The site on this target, a GatB/YqeY domain-containing protein from Katanobacteria, posed the problem of covering a hydrophobic patch set among charged side chains. Leucine, isoleucine and methionine lay on a largely helical surface alongside several lysines and an arginine, so a binder had to bury nonpolar groups while accommodating the positive charge around them.

Target sequence: MILDTLKTDLIEAMKAKEALKLGVIRYLLSEIKNKEIELRPQNQELNDGHIVKLLRKQVKKRIEIIEEYSKAARQDLVDKETAELEIVKDYLSKLDHEE

Starting minibinder, 93 residues: DLEEELILEIFEEAREMLEETGNPDAFREFNDIARDFSDLFRRISNSDDEDDEDFYRSEMRKVMRKFERLLEKYLPKDDAELVIDIFRLLFLQ

This is the structural model for those sequences.
Amino acid sequence: MILDTLKTDLIEAMKAKEALKLGVIRYLLSEIKNKEIELRPQNQELNDGHIVKLLRKQVKKRIEIIEEYSKAARQDLVDKETAELEIVKDYLSKLDHEE
Amino acid sequence: DLEEELILEIFEEAREMLEETGNPDAFREFNDIARDFSDLFRRISNSDDEDDEDFYRSEMRKVMRKFERLLEKYLPKDDAELVIDIFRLLFLQ
Repeated sequence: MILDTLKTDLIEAMKAKEALKLGVIRYLLSEIKNKEIELRPQNQELNDGHIVKLLRKQVKKRIEIIEEYSKAARQDLVDKETAELEIVKDYLSKLDHEE
Repeated sequence: DLEEELILEIFEEAREMLEETGNPDAFREFNDIARDFSDLFRRISNSDDEDDEDFYRSEMRKVMRKFERLLEKYLPKDDAELVIDIFRLLFLQ
């Protein structure tokens, strides 16, 4: 389900020329595709549980990167990474509020 | 089925970008590629035999490379790279 949302949002972000959101979705789909390929020889199917874990890891990783950029006084990189983090959190919240 | 639907949306977006260039050769080359893609997709979807499916997927990869080269030929570099990346993310082999 969330995979379909990401794919649909990818096309819409491309049409709307939303470069930041497009970049985040492209990255997430690339990581999901890598996970799918990894699971294939194990005879496991990609599911929302795999994607939730990936999104949570992404949230943690991006928070750590923001701290590093802040220590380096790189506010421009902090601002960009923060905006990307909010997009990732939004996708994660959709899974947490799935109805 | 969703994969096919999204790929067709990419094709429609690419067609609109190519029309903006005003180059009728780009449009005609696109139509030839889109026709080949649709025919091969149909053959893969209707294939009951693994060997036939493998053959059609090999032919599909050639058509995909032609599509990528078409985009690189007629679109600005950044536009072409974006569409190609999105195309590769959505097309599962």

All structures and outcomes described here were predicted by a structural model and, although plausible, remain unverified by experiment.

The starting binder met the site with helices 1 and 4. In helix 1, L6, E9 and I10 gathered around target I11, flanked by L2 and E13. In helix 4, L82, I86, L89 and L90 covered a surface that included target L10, M14, L22 and L29. Salt bridges joined binder E9 to target K15 and binder D85 to target R26. Each trial made replacements in the best binder so far, termed the parent, and these were carried forward only where stated.

## Trial 1: L2Y, E13V, L92Y

In helix 1, L2 rested against target D4 and E13 against target M14, while loop residue L92 grazed target K7 and K33. The variant performed about as well as the parent in silico. Y2 hydrogen-bonded to target T8 and the backbone of target D4, and V13 touched target M14 and K15, but these added contacts brought no net benefit.

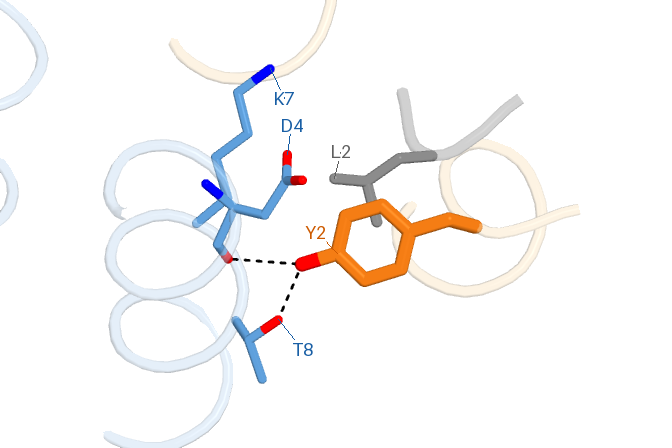
L2Y beside target D4, K7 and T8, with the old side chain in gray, the new one in orange and target residues in blue. Only one of the repeated predictions is pictured each time, with dashes for its possible hydrogen bonds; the discussion ignores those that don't recur across predictions.

## Trial 2: E13Q, L82Y, L89M

Binder E13 contacted target M14. In helix 4, L82 lay against target L22 and R26, and L89 against target R26, L29 and S30. By the score, the variant was far inferior. It could not be placed confidently on the target, perhaps because helix 4 no longer fitted, although no single replacement could be blamed.

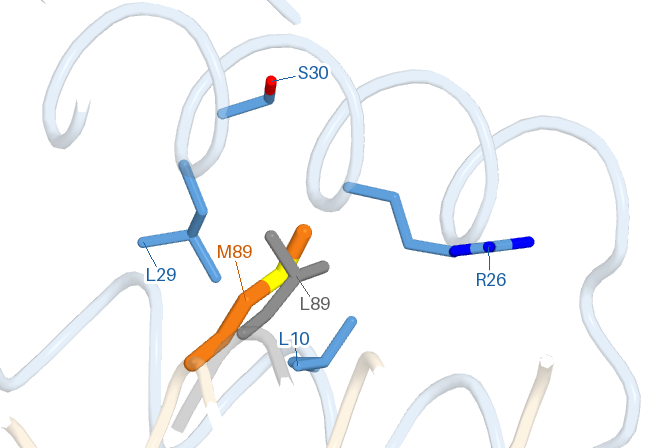
L89M with target L10, R26, L29 and S30.

## Trial 3: L2S, E13R

Binder L2 and E13 touched target D4 and M14, respectively. Their replacement gave a design that underperformed in silico. S2 made no stable contact, and binder D85 lost its packing against target R26. R13 still reached target M14 but sat near target K17, suggesting repulsion between positive charges.

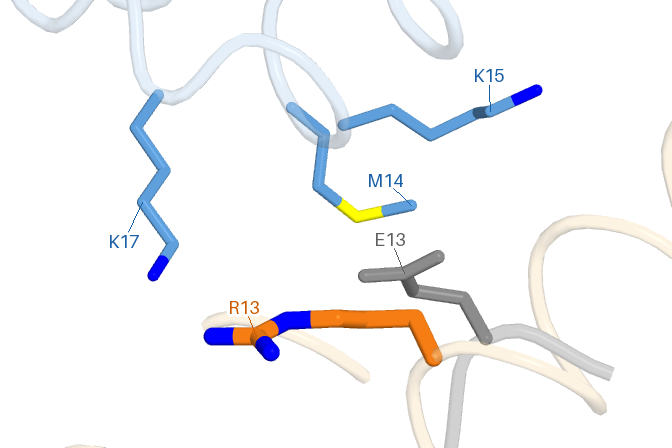
E13R near target M14, K15 and K17.

## Trial 4: L89R, L92M

Binder L89 sat against target R26, L29 and S30, whereas L92 only brushed target K7 and K33. The variant underperformed by a wide margin in silico, and no reliable binding geometry emerged. Arginine at position 89 would bring positive charge to a partly nonpolar surface beside target R26, a plausible cause.

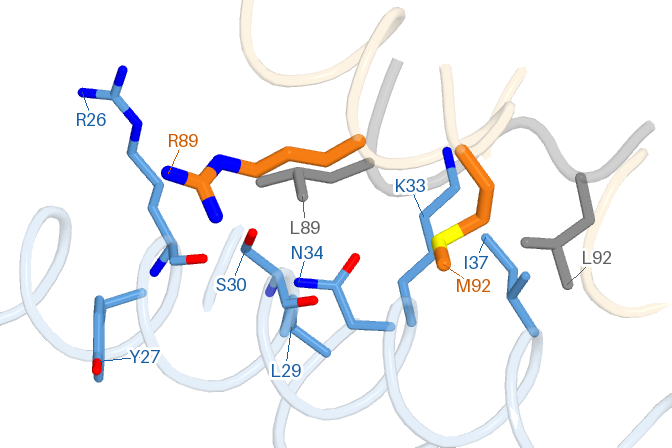
L89R and L92M overlaid on the parent's pose, with target R26, L29, S30 and K33.

## Trial 5: L2P, L92P

Near the binder's termini, L2 contacted target D4 and L92 skimmed target K7 and K33. Prolines at both positions left the score essentially unchanged. P2 had no persistent contact, P92 grazed target K33, and binder D85 stopped packing against target R26. Neither leucine therefore seemed essential, which also pointed to E13R as the liability in trial 3.

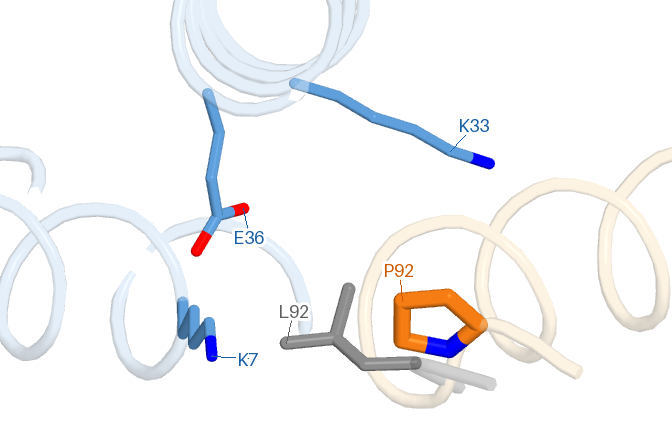
L92P with target K7, K33 and E36.

## Trial 6: L2M, L89E, L90I

Binder L2 met target D4, L89 met target R26, L29 and S30, and L90 covered target K7, L10 and I11. This combination was far inferior by the score, and its placement was uncertain. Despite the basic surroundings, the cost of burying glutamate at position 89 may have outweighed any attraction, though the other replacements could have contributed.

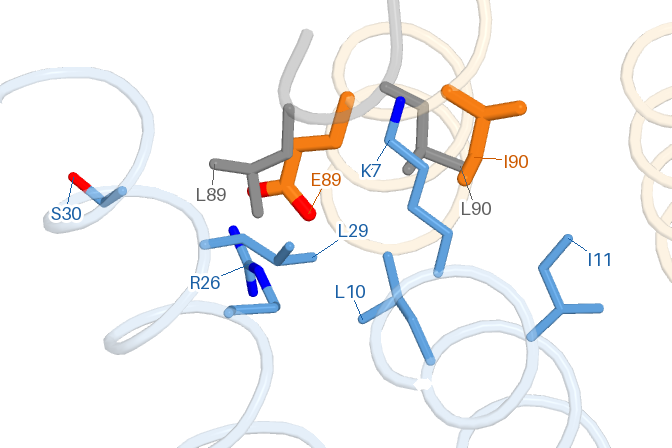
L89E and L90I among target K7, L10, I11, R26, L29 and S30.

## Trial 7: I86K, L89I, F91W

Binder I86 nestled against target L10 and M14, and L89 against target R26, L29 and S30; loop residue F91 had no stable target contact. In silico, the variant greatly underperformed. The model found no dependable pose, possibly because lysine faced a hydrophobic patch or because β-branched isoleucine fitted poorly at position 89.

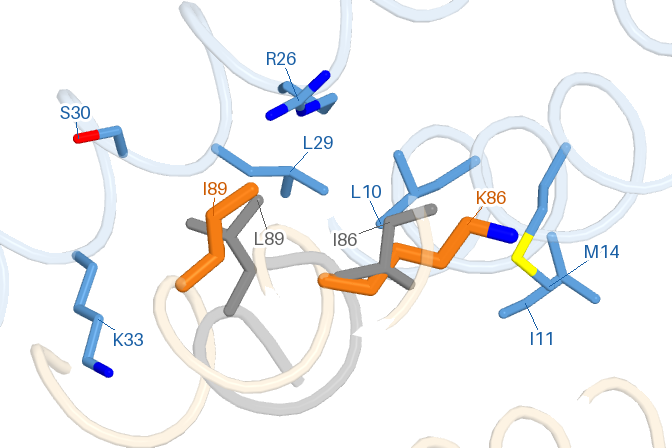
I86K and L89I overlaid on the parent's pose, with target L10, M14, R26 and L29.

## Trial 8: L2I, I86V

Binder L2 touched target D4, and I86 touched target L10 and M14. The score was comparable to the parent's. Both new residues kept those contacts, while binder L82 exchanged packing against target R26 for target M14. Position 86 apparently tolerated a slightly smaller aliphatic side chain.

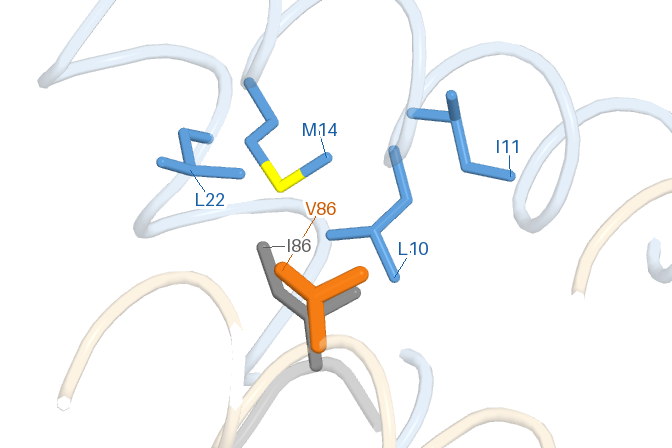
I86V with target L10, I11, M14 and L22.

## Trial 9: L82D, D85Y

Binder L82 leaned on target L22 and R26, and D85 formed a salt bridge with that arginine. The variant proved inferior by the score. D82 touched target M14, and Y85 lay against target L10 and R26 without the ion pair. Binder L89 lost target R26 and L29, and helix 1 contacts shifted. These losses probably outweighed a new salt bridge between binder E3 and target K7.

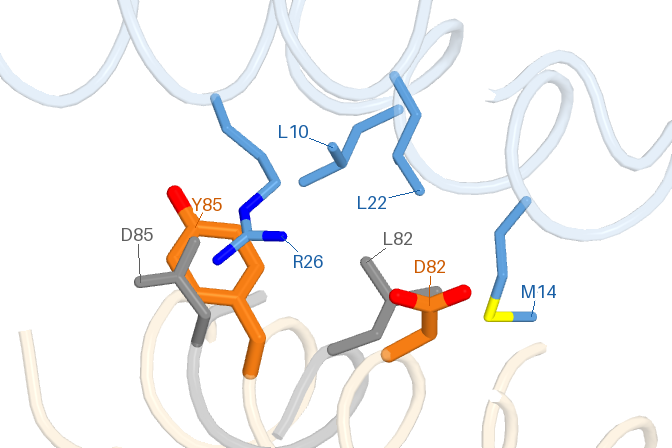
L82D and D85Y beside target L10, M14, L22 and R26.

## Trial 10: I86W, R88T

Binder I86 covered target L10 and M14, while R88 made a backbone hydrogen bond to target K33. The pair underperformed severely in silico and yielded no trustworthy pose. Tryptophan may have been too bulky for a space that accepted isoleucine or valine, but its effect was not separated from that of R88T.

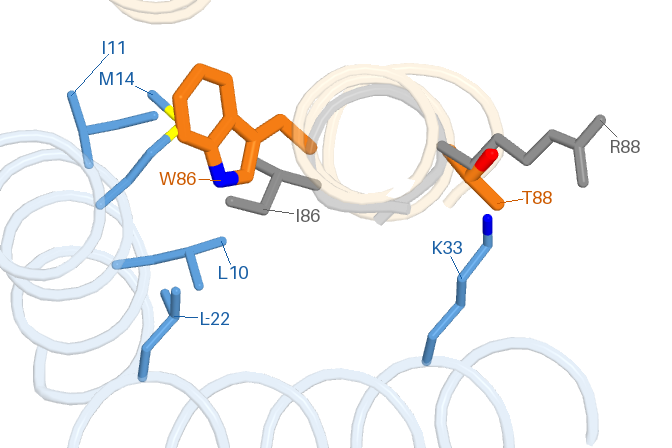
I86W and R88T overlaid on the parent's pose, with target L10, M14, L22 and K33.

## Trial 11: D85N, R88K, L92Q

Binder D85 paired with target R26, R88 had its backbone hydrogen bond to target K33, and L92 lightly touched target K7 and K33. The result was far inferior to the parent by the score. With no reliable pose to inspect, removal of the charge opposite target R26 was only a tentative explanation, consistent with trial 9.

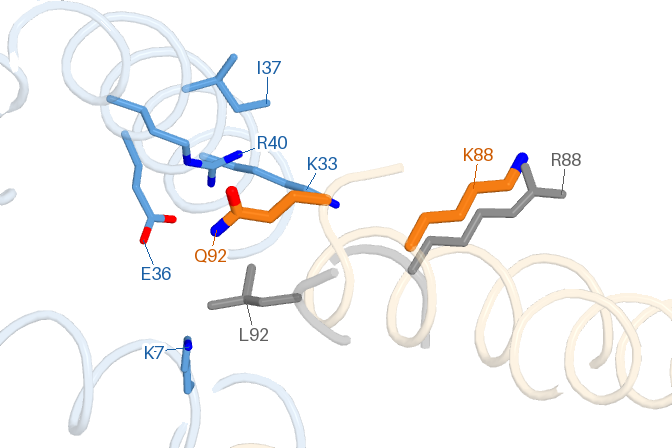
L92Q and R88K overlaid on the parent's pose, with target K7, K33, E36, I37 and R40.

## Trial 12: L2V, L89V

Binder L2 contacted target D4, and L89 spanned target R26, L29 and S30. With valine at both positions, the design underperformed in silico. V2 had no stable contact, and V89 reached only target L29. Because losing the position 2 contact was tolerated in trial 5, the shorter reach of V89 was the likelier cause.

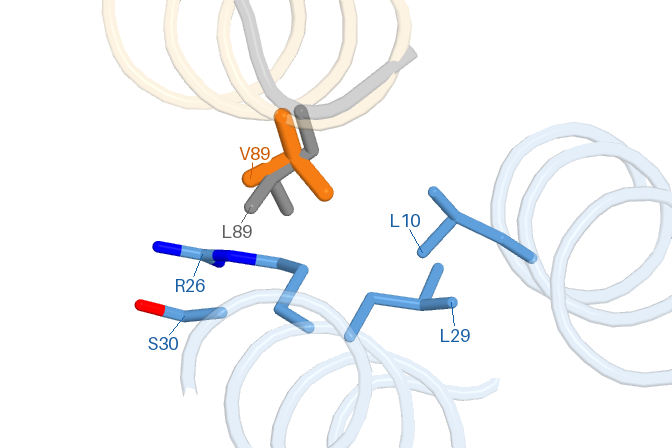
L89V with target L10, R26, L29 and S30.

## Trial 13: E13N, I86R

Binder E13 and I86 both touched target M14, and I86 also met target L10. By the score, this variant was greatly inferior, and its position on the target was unresolved. As with lysine in trial 7, a positive charge at position 86 probably suited neither the hydrophobic patch nor its basic rim.

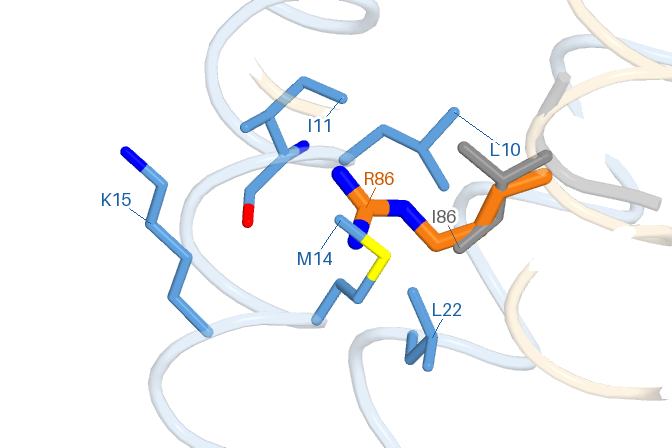
I86R overlaid on the parent's pose, with target L10, I11, M14, K15 and L22.

## Trial 14: E13Y, R88G

Binder E13 rested on target M14, and R88 made a backbone hydrogen bond to target K33. The variant outperformed the parent in silico, and both replacements were carried forward. Y13 lay across target M14 and K15, and binder L90 gained a backbone hydrogen bond to target K7. G88 only grazed target K33, and binder D85 lost its packing against target R26. Aromatic packing, removal of a positive charge near target K33, or both may have helped.

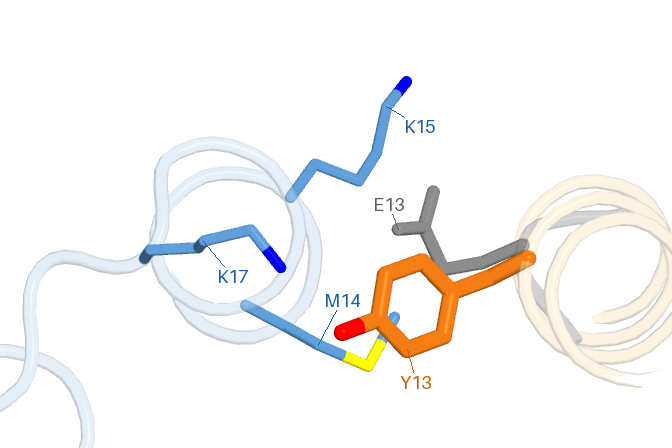
E13Y beside target M14, K15 and K17.

## Trial 15: L90V, L92P

In the new parent, L90 contacted target K7, L10 and I11 in addition to its backbone hydrogen bond, and L92 lay against target L3, K7 and K33. The variant was superior by the score and became the parent. V90 touched only target I11, P92 had no stable contact, and binder L89 lost target S30. The reduced contacts did not explain the improvement.

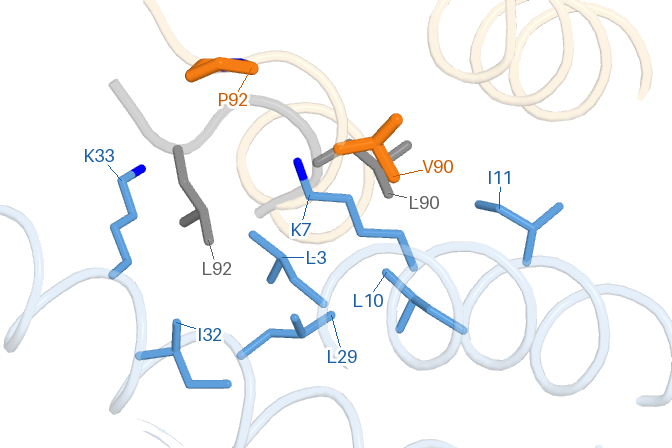
L90V and L92P with target L3, K7, L10, I11 and K33.

## Trial 16: L6Q, E9M

In helix 1, L6 covered target K7, T8 and I11, while E9 touched target I11 and formed a salt bridge with target K15. These replacements underperformed in silico. Both new residues still contacted target I11, and Q6 hydrogen-bonded to target T8 and the backbone of target D4. Those bonds may have been too little to offset losing the salt bridge and some leucine packing.

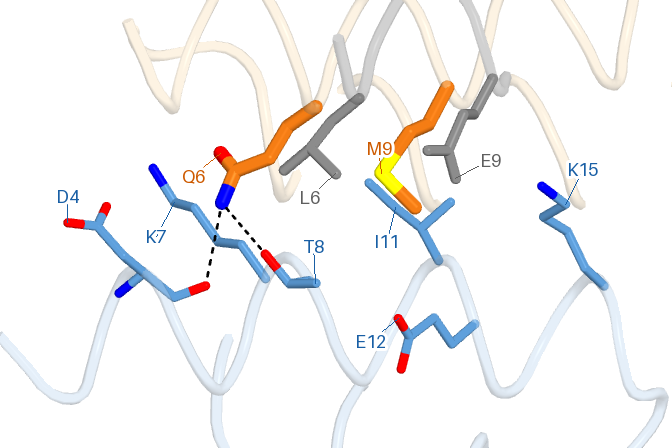
L6Q and E9M near target D4, K7, T8, I11 and K15.

## Trial 17: E9M, L82Q

Binder E9 engaged target I11 and K15, and L82 rested against target R26. The score placed this variant as far inferior to the parent. M9 retained target I11 but could not form the salt bridge, and Q82 only skimmed target M14, L22 and R26. The missing ion pair, shared with trial 16, was a likely contributor.

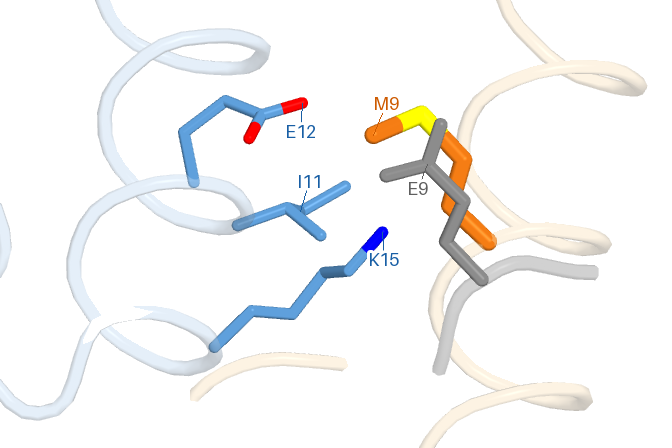
E9M with target I11, E12 and K15.

## Trial 18: L2S, E9L

Binder L2 touched target D4, and E9 lay on target I11 while pairing with target K15. In silico, the design underperformed heavily. S2 lost its contact, and L9 kept only target I11. As with methionine, nonpolar packing at position 9 appeared to be no substitute for the carboxylate.

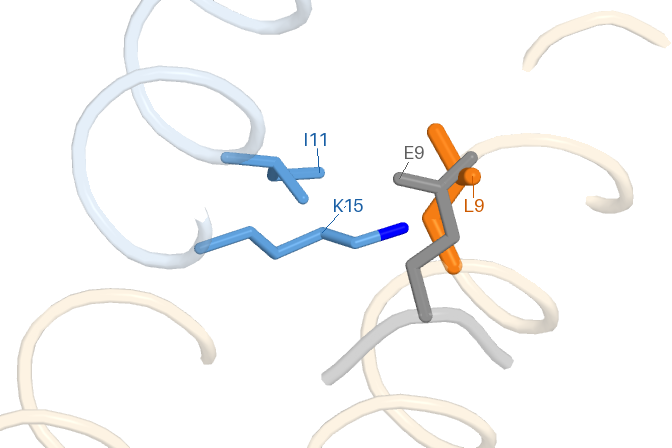
E9L beside target I11 and K15.

## Trial 19: F41Y, F55A, L82Q

Binder F41 in helix 2 and F55 in helix 3 had no stable target contacts, whereas L82 leaned on target R26. This variant outperformed the parent in silico, and all three replacements were kept. Y41 and A55 remained outside the interface, and Q82 merely brushed target M14, L22 and R26, so the contacts did not account for the gain. The presence of L82Q here further implicated E9M in trial 17.

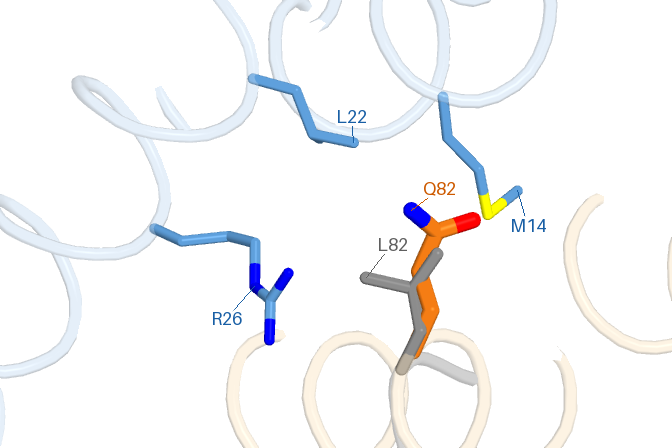
L82Q with target M14, L22 and R26.

## Final design

The best design came from trial 19 and carried E13Y, F41Y, F55A, L82Q, R88G, L90V and L92P. It was far superior to the starting binder by the score, and its interface was predicted with confidence.

Final sequence: DLEEELILEIFEYAREMLEETGNPDAFREFNDIARDFSDLYRRISNSDDEDDEDAYRSEMRKVMRKFERLLEKYLPKDDAEQVIDIFGLVFPQ

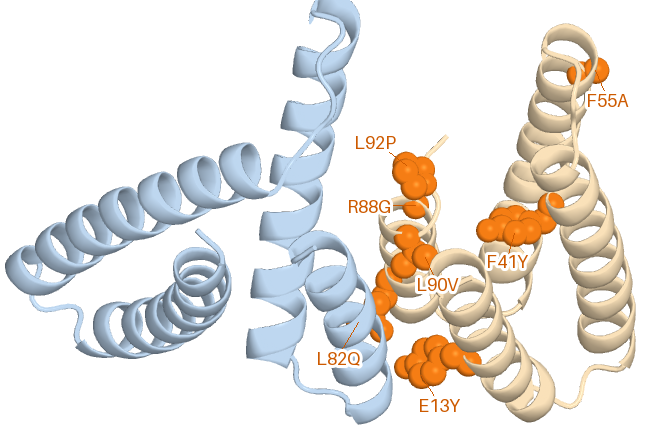
The final complex, with the target in pale blue, the binder in pale orange and side chains that differ from the start as orange spheres.

## What the predictions favored

The predictions favored an aliphatic center bordered by acidic residues. Binder I86 covered target L10, M14, L22 and R26, and binder L89 met target L10, R26 and L29. Position 86 accepted isoleucine or valine, whereas every variant lacking leucine at position 89 underperformed. Binder L6, I10 and V90 supplied nonpolar packing around target I11. At the rim, the preferred designs kept binder E9 opposite target K15 and binder D85 opposite target R26. Tyrosine at position 13, lying over target M14 and K15, was favored together with glycine at position 88, while positions 2 and 92 tolerated varied side chains.

Because replacements were always tested in groups, these assignments remained inferences. The features to avoid, as modelled, were charge or large bulk at positions 86 and 89, a shortened side chain at position 89, positive charge at position 13 near target K17, and loss of the carboxylate at position 9 or 85.